# Tuning a minibinder against a MurR/RpiR family regulator

The target is a MurR/RpiR family transcriptional regulator from Lactococcus lactis subsp. cremoris, possibly a single domain of it.

Target sequence: MKTLAKVLENIYQADSVVVISHGLSVRIADSFARDLQFLDVKAVSLYQDNMQNYLSKLPENTFLVGLSLSGETELIVATALKAKREGQKVLAITGNYESRLAQQSDLSLFAYQKKASGKIPVDYNNMLPLELIIHLLIQLYTEYKEQGRIV

Starting binder: MSPEEAAEEGIEVLVYEANEEISQVQDDYEARAEEKDEDELLEEMQDAAFEIADGRLLEPARELLREEQ

The two are predicted to dock like this:
């Protein structure tokens, strides 16, 4: 449980939240950043191949959120590593706690899926656990933001 | 160590417990993937995910957070 509370606290305390993603998870990251903005969080979604170049332009108290179901997406892993080296706090949202992304992050939320994807044309189907976590975070933060706690 | 063993009563456990409903949504999507408009199917999946989160996960997550505060 403490991990979820720490995630909400980091969103609450951060000067900015940066959500990094690649490929099919970009839509989820965009939605997350937009919903955070509606909740008065300074949030952006970064997905371009040169995203590492923007890390040094961010406030020092930035909370970086890496979305990667495998936790092995090279661009995301490398960007998270660079962010950690620059002193930024990193959350991994991934399906693999043993992944490089999870190992490099300060916090991890696990998007479990017991069942392997069946069809390649529906690769988004594998992203459903990420959608659930992101939606749940937004709903919880909506309440959390009023007092820095859930009432 | 399994995900359950590593989870410390966090959101990870809740999503795991909803996994059967998640699998049903995924099966329904796969069964309809060749019908038509991919954007409509993706939107339906997102709506189903929100219903699972709101109906099954949100209140348990609130209670767990209240106990931690």
């Amino acid at each position: 449980m403490k991990t979820l509370a720490k995630v909400l606290e980091n969103i609450y305390q951060a000067d900015s939240v940066v959500v990094i993603s690649h490929g099919l998870s970009v839509r989820i990251a965009d939605s997350f950043a937009r919903d955070l903005q509606f909740l008065d969080v300074k949030a952006v979604s970064l997905y371009q191949d040169n995203m590492q170049n923007y890390l040094s332009k961010l406030p020092e108290n930035t909370f970086l959120v890496g979305l990667s179901l495998s936790g092995e997406t090279e661009l995301i892993v490398a960007t998270a590593l660079k962010a950690k080296r620059e002193g930024q706090k990193v959350l991994a949202i991934t399906g693999n706690y043993e992944s490089r992304l999870a190992q490099q992050s300060d916090l991890s939320l696990f998007a479990y899926q017991k069942k392997a994807s069946g069809k390649i044309p529906v690769d988004y189907n594998n992203m459903l656990p990420l959608e659930l976590i992101i939606h749940l975070l937004i709903q919880l933060y909506t309440e959390y933001k009023e007092q820095g706690r859930i009432v | 160590m399994s995900p359950e063993e590593a989870a410390e009563e966090g959101i990870e456990v809740l999503v795991y417990e909803a996994n059967e409903e998640i699998s049903q949504v995924q099966d329904d999507y796969e069964a309809r993937a060749e019908e038509k408009d991919e954007d409509e199917l993706l939107e339906e999946m997102q709506d189903a995910a929100f219903e699972i989160a709101d109906g099954r996960l949100l209140e348990p997550a609130r209670e767990l957070l209240r106990e931690e505060q």

No experimental data stand behind the structures or binding outcomes here; all are predictions.

## The ends of the binder and helix 2

The first trial checks p.Glu9Tyr + p.Glu12Ile + p.Gln69Tyr in silico, and it looks like a downgrade from the parent, the best design so far. In the loop before binder helix 2, Glu9 rests against target Met1, whereas tyrosine only grazes target Ser108. Ile12 keeps target Phe110 but lets go of Leu109. At the binder's C terminus, Tyr69 gives up glutamine's hydrogen bond to the target's Ile150 backbone. The more hydrophobic side chains seem to find little to hold.

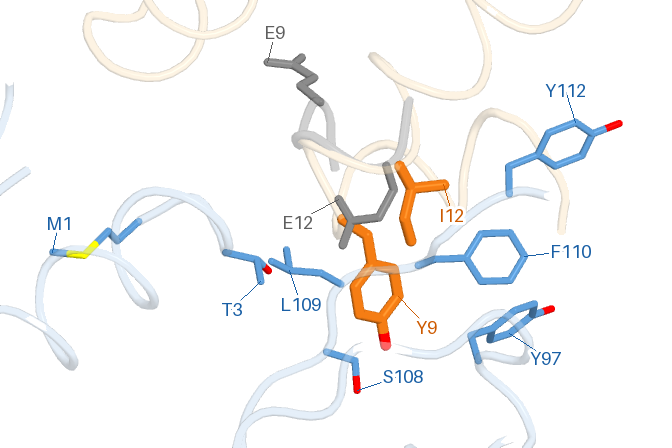
The p.Glu12Ile and p.Glu9Tyr sites near target Met1, Ser108, Leu109 and Phe110, with old side chains gray, new ones orange and target residues blue. Here and below, any dashes link polar atoms that lie close in one sampled model; the text follows the consensus of the predictions, so the two can differ.

With p.Tyr16Lys + p.Asn19Ile + p.Gln26Glu, predicted affinity holds at the parent's level, so the parent stays. Along binder helix 2, Lys16 still meets target Tyr112, and Ile19 turns a faint contact into nonpolar packing with target Tyr112, Leu128, Pro129 and Leu132. But the pose shifts, and Glu26 trades the hydrogen bond to target Asn125's backbone for contact with Ile120. Gains and losses may cancel.

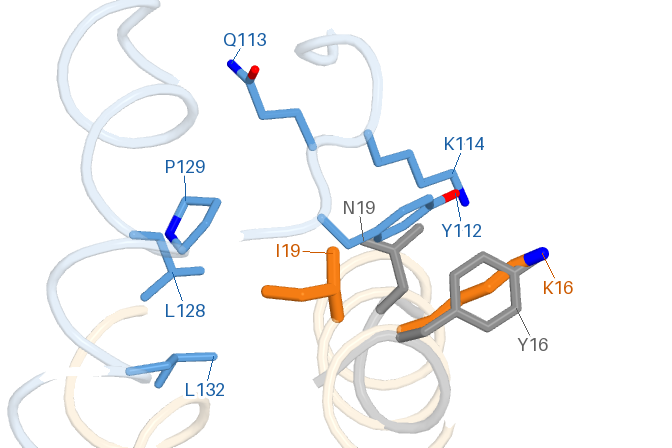
The p.Asn19Ile and p.Tyr16Lys sites beside target Tyr112, Leu128, Pro129 and Leu132.

Compared with the parent, the binder carrying p.Asp54Thr + p.Arg62Leu + p.Arg66Ser shows a predicted loss of affinity. Each substitution removes a polar link from binder helix 3: position 54's hydrogen bond to target His135, position 62's salt bridge to target Glu143, and position 66's hydrogen bond to the target's Val151 backbone. Leu62 does reach target Leu140, but that apparently cannot repay the combined cost.

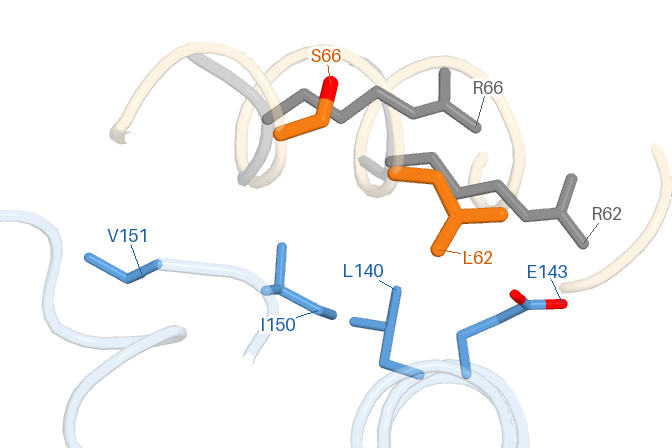
The p.Arg62Leu and p.Arg66Ser sites with target Leu140, Glu143, Ile150 and Val151.

Modelled next, p.Gly10Ser + p.Tyr16Glu + p.Gln69Arg looks like a step down. Binder position 10 has no lasting target contact either way, and Glu16 stays against target Tyr112, though without an aromatic ring. Arg69 loses the hydrogen bond to target Ile150, while binder Arg66 loses its own to Val151. A looser C terminus is one possible cause.

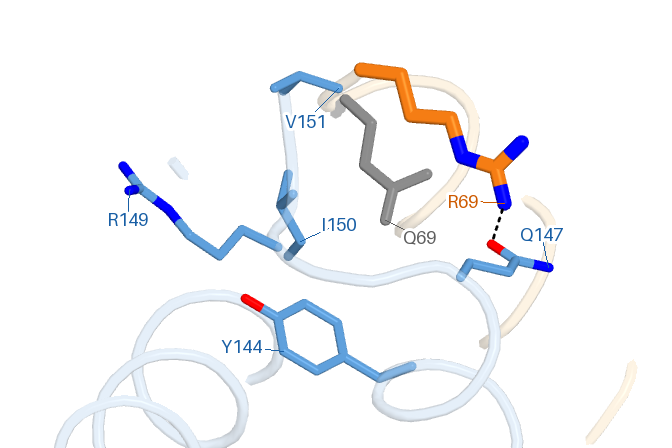
The p.Gln69Arg site near target Arg149, Ile150 and Val151.

Predicted affinity also diminishes with p.Pro3Ile + p.Ile11Phe + p.Gln69Arg. Binder Pro3, in helix 1, lies against target Phe110 and Tyr112, and isoleucine keeps neither contact. Phe11 meets the same target leucines as Ile11 (Leu4, Leu109 and Leu136), so its bulk recruits no new partner. Arg69 again lacks the backbone hydrogen bond, but the trial cannot single out a culprit.

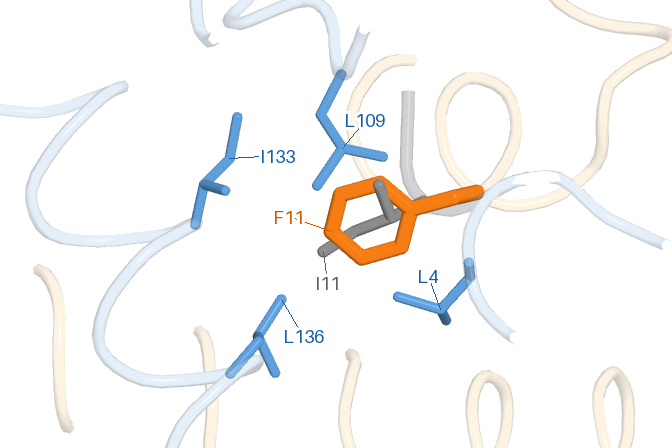
The p.Ile11Phe site among target Leu4, Leu109, Ile133 and Leu136.

## Helix 3 and the surface around target Asn125

Relative to the parent, p.Leu57Val brings essentially no change in computed affinity and is not kept. Valine still touches target Leu136 from binder helix 3, and binder Phe50 picks up target Leu132. This hydrophobic spot appears to tolerate a smaller aliphatic side chain.

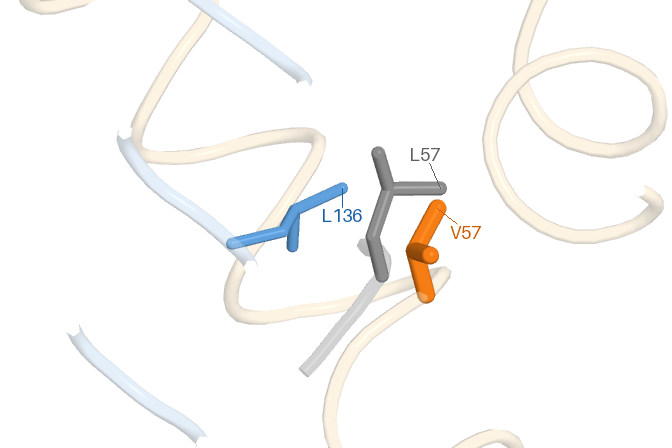
The p.Leu57Val site against target Leu136.

In silico, p.Glu30Tyr + p.Leu58Ile + p.Ala61Phe comes out as a downgrade. Binder Ile58 preserves leucine's partners, and Phe61 adds target Leu4 to its contact with Leu140. However, Tyr30 exchanges a hydrogen bond to target Asn125 for contact with Ile120, and binder Ile22, Gln26 and Gln46 slip off target Leu128, Asn125 and Glu131, respectively. Added bulk may unsettle the wider fit.

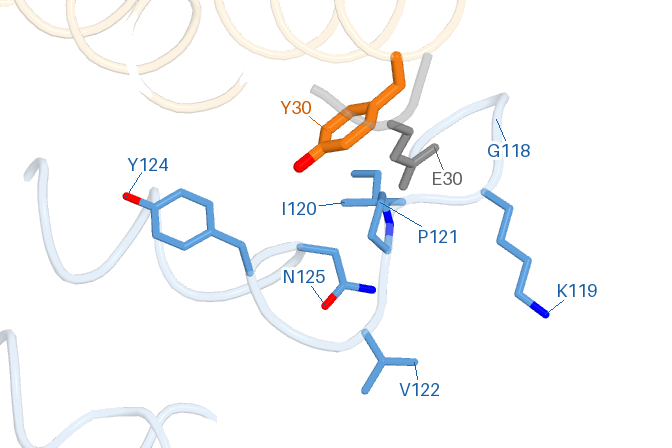
The p.Glu30Tyr site near target Ile120, Tyr124 and Asn125.

For p.Leu42Phe + p.Met45Glu + p.Leu57His, predicted affinity falls far below the parent's. The variant cannot be placed reliably, so its contacts are unknown. In the parent, these helix 3 positions cover target Tyr124, Asn125 and Leu136, respectively. Putting a charge at 45 and a polar ring at 57 could be costly, since burying such groups strips away their water.

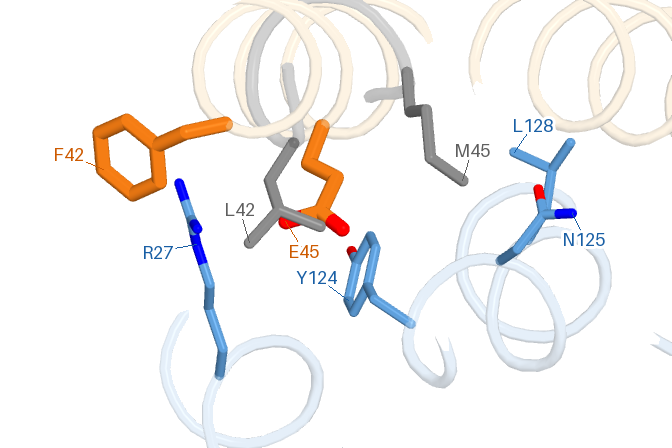
The p.Met45Glu and p.Leu42Phe sites, overlaid on the parent's pose, near target Arg27, Tyr124, Asn125 and Leu128.

Against the parent, the binder with p.Tyr16Lys + p.Gln26Leu + p.Glu68Ala shows a large predicted loss of affinity. No trustworthy pose emerges. Leucine cannot supply binder Gln26's side-chain hydrogen bonding near target Asn125, and alanine removes most of the side chain that meets target Met1 and Lys2. Lys16 was tolerated in an earlier combination, which shifts suspicion toward the other two.

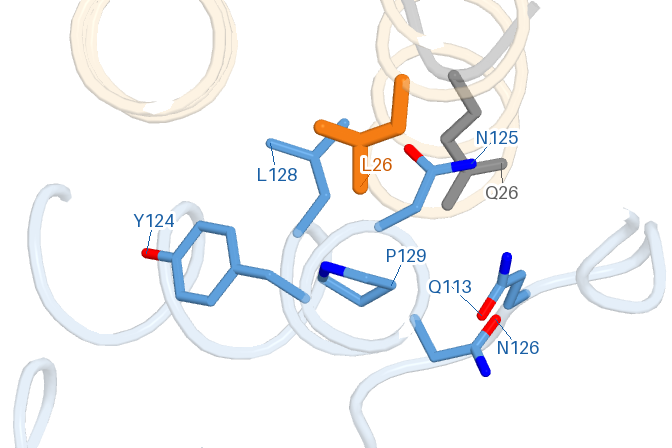
The p.Gln26Leu site, overlaid on the parent's pose, near target Asn125, Leu128 and Pro129.

A computational check of p.Glu8Arg + p.Gln26Phe + p.Glu30Ser points to a severe downgrade. Again the binding pose is uncertain. Binder Glu8 has no regular target partner in the parent, but Gln26 and Glu30 both hydrogen-bond to target Asn125. A bulky ring and a short serine may leave that polar patch poorly served.

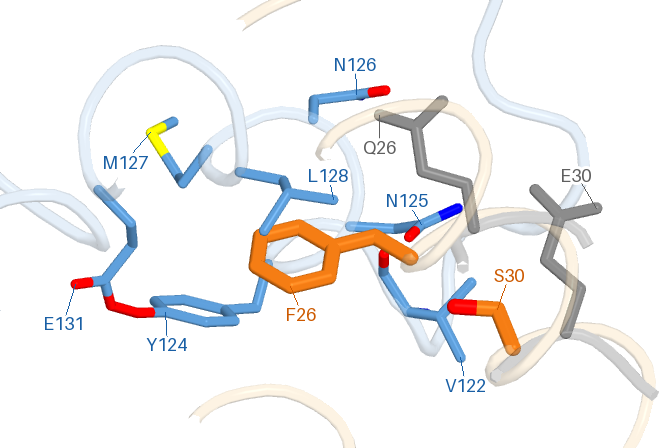
The p.Gln26Phe and p.Glu30Ser sites, overlaid on the parent's pose, around target Tyr124, Asn125 and Leu128.

With p.Gln26Lys alone, the parent's predicted affinity is retained, and the parent stays. Binder Lys26 only brushes target Ser117 and Leu128, and the hydrogen bonds to Asn125 disappear. Meanwhile, binder Val15 gains target Pro129 and Leu132, and binder Glu20 forms a salt bridge with target Lys114. Glutamine is thus replaceable. Since the glutamate variant also held level, polarity at 26 may matter more than any particular bond.

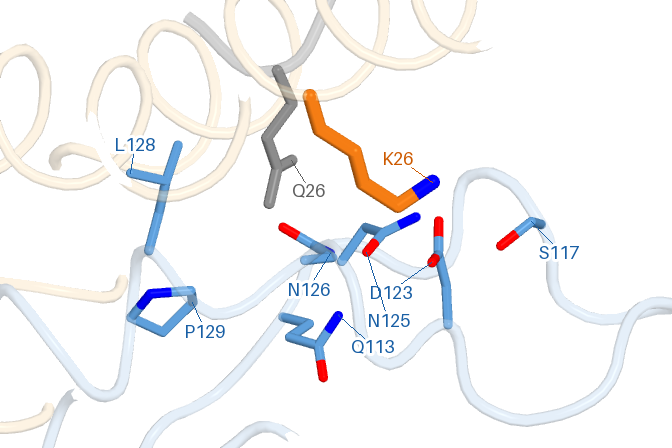
The p.Gln26Lys site near target Ser117, Asn125 and Leu128.

## Helix 1 and the length of helix 3

In comparison to the parent, p.Glu8Asn shows a predicted gain in affinity, and this variant becomes the new parent. Neither side chain makes sustained contact with the target from binder helix 1, and binder Gln26 actually loses its contact with target Leu128. The substitution removes a negative charge from a very acidic binder, but the contacts do not explain the gain.

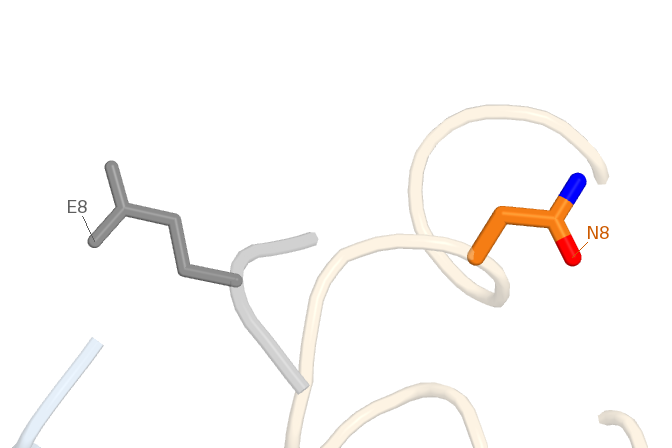
The p.Glu8Asn site, with the earlier binder overlaid on the new pose and no target residue close enough to draw.

Tested in silico on this parent, p.Gly10Glu + p.Leu42Tyr + p.Arg62Lys looks like a wash and is set aside. Binder position 10 still has no partner. Leu42, now beside target Arg27, becomes a tyrosine that also reaches target Tyr124 and hydrogen-bonds to Glu131, while Lys62 preserves the salt bridge to target Glu143. Lost hydrogen bonds from binder Glu68 to the target backbone at Leu4 and Ala5 may offset the gains.

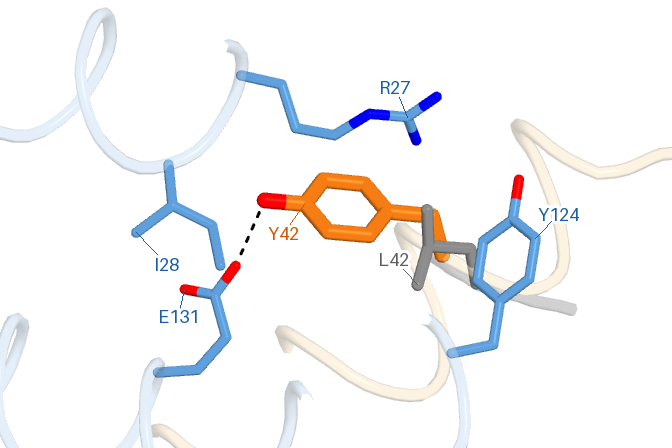
The p.Leu42Tyr site among target Arg27, Ile28, Tyr124 and Glu131.

Computed affinity stays about level with p.Pro3Ile, which is not carried forward. In this parent, binder Pro3 is already disengaged from the target, and isoleucine remains so. Despite small contact changes elsewhere, the start of helix 1 seems to contribute little here.

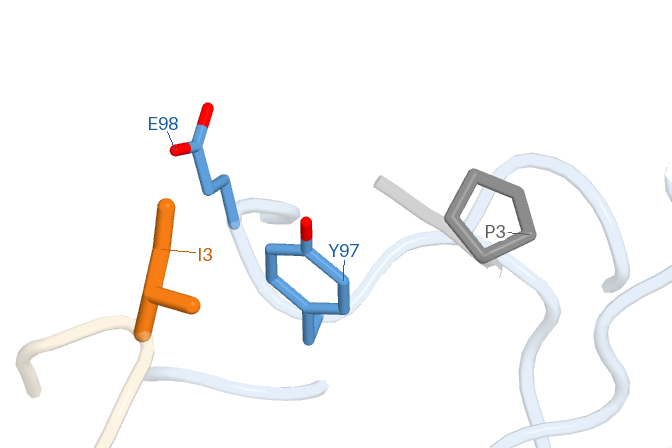
The p.Pro3Ile site near target Tyr97 and Glu98, with the parent overlaid on the variant's pose.

Compared with the parent, the binder carrying p.Leu58Phe + p.Ala61Glu + p.Gln69Met shows a steep predicted loss of affinity. There is no dependable pose to inspect. In the parent, binder Leu58 nestles against target Leu136, Gln139 and Leu140, with Ala61 also on Leu140. Phenylalanine could crowd that surface, glutamate would bring a charge to it, and Met69 lacks glutamine's hydrogen-bonding amide.

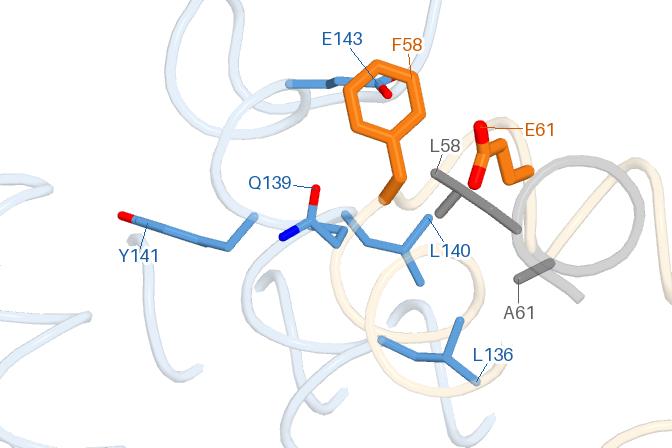
The p.Leu58Phe and p.Ala61Glu sites, overlaid on the parent's pose, beside target Leu136, Gln139 and Leu140.

## The target helix carrying Leu128 and His135

Modelled on its own, p.Asp54Tyr looks like a downgrade. Binder Asp54 hydrogen-bonds to target His135, whereas tyrosine merely lies against His135 and Leu136. Binder helix 2 also loses contacts with target Asn125, Leu128 and Leu132. Together with the earlier threonine variant, this suggests that a short carboxylate suits the histidine better than extra packing does.

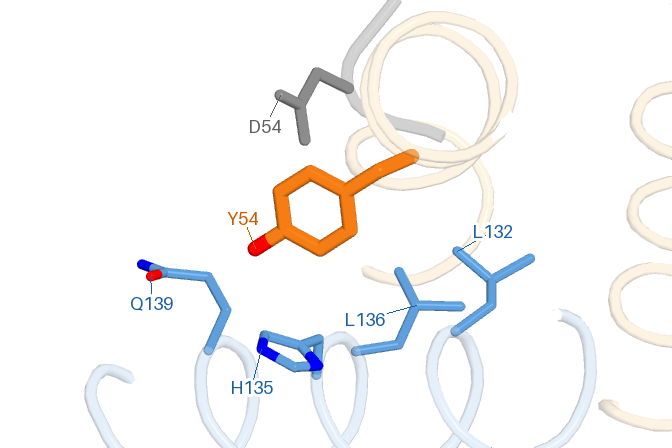
The p.Asp54Tyr site by target His135 and Leu136, with the parent overlaid on the variant's pose.

Predicted affinity improves with p.Ala49Met + p.Arg62Lys + p.Gln69Arg, and all three pass into the new parent. Binder Ala49 touches only target Leu132, while the longer, flexible methionine spans Leu128 and Leu132. Lys62 keeps the salt bridge to target Glu143 and adds contact with Ile150. Arg69 loses the backbone hydrogen bond and sits near the like-charged target Arg149. Because Lys62 appeared in a neutral combination and Arg69 in losing ones, Met49 is a plausible contributor, though it is never tested alone.

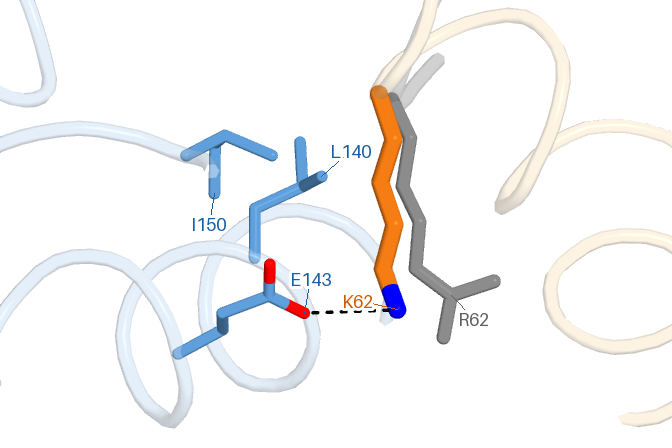
The p.Arg62Lys site with target Leu140, Glu143 and Ile150.

In comparison to that parent, p.Val15Leu + p.Leu42Tyr + p.Gln46Lys shows a gain in predicted affinity, and all three are kept. Binder position 15 moves from target Tyr112 to the aliphatic Ile133. Tyr42 extends leucine's contact with target Tyr124 to Leu128 and Glu131, hydrogen-bonding to the latter. Lys46 gives up glutamine's hydrogen bond to Glu131 but stays against it, with a complementary charge. These changes may outweigh binder Glu12's lost contacts with target Phe110, although Tyr42 was also part of a neutral combination and cannot take sole credit.

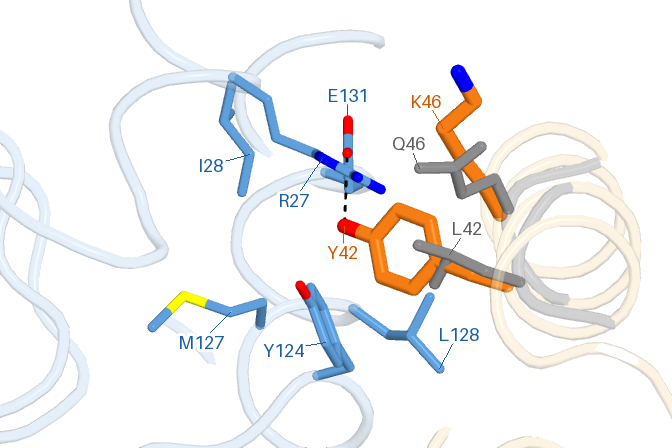
The p.Leu42Tyr and p.Gln46Lys sites near target Tyr124, Leu128 and Glu131.

## The whole interface

The best design overall carries p.Glu8Asn + p.Val15Leu + p.Leu42Tyr + p.Gln46Lys + p.Ala49Met + p.Arg62Lys + p.Gln69Arg. Its predicted binding is far better than the starting binder's, and its interface is modelled with confidence.

Best design: MSPEEAANEGIEVLLYEANEEISQVQDDYEARAEEKDEDELYEEMKDAMFEIADGRLLEPAKELLREER

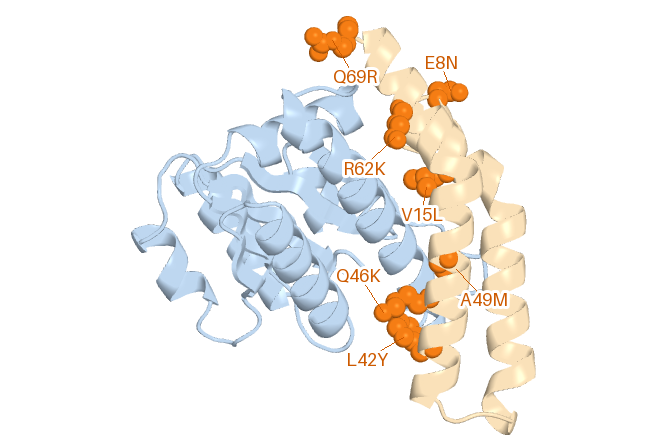
The whole complex, with the target pale blue, the binder pale orange and side chains that differ from the start as orange spheres.

The predictions favor a binder whose helices 2 and 3 cover the target's hydrophobic stripe of Leu128, Leu132, Ile133, Leu136 and Leu140. That means aliphatic side chains at binder positions 15, 22, 57 and 58, methionine at 45 and 49, and alanine at 61. Binder Leu65 extends the cover to target Leu4, Ala5, Leu8 and Ile150.

Around that stripe, the models favor matched polar partners: binder Tyr42 and Lys46 at target Glu131, Asp54 at His135, lysine or arginine at 62 opposite Glu143, and Arg66 at the Val151 backbone. Binder position 26, near target Asn125, appears to need a polar side chain.

The predictions argue against tyrosine at 54 and, less certainly because they were only tried in combinations, against hydrophobic residues at 26, charges at 45 or 61, histidine at 57, phenylalanine at 58 or 61, and stripping the polar links from helix 3.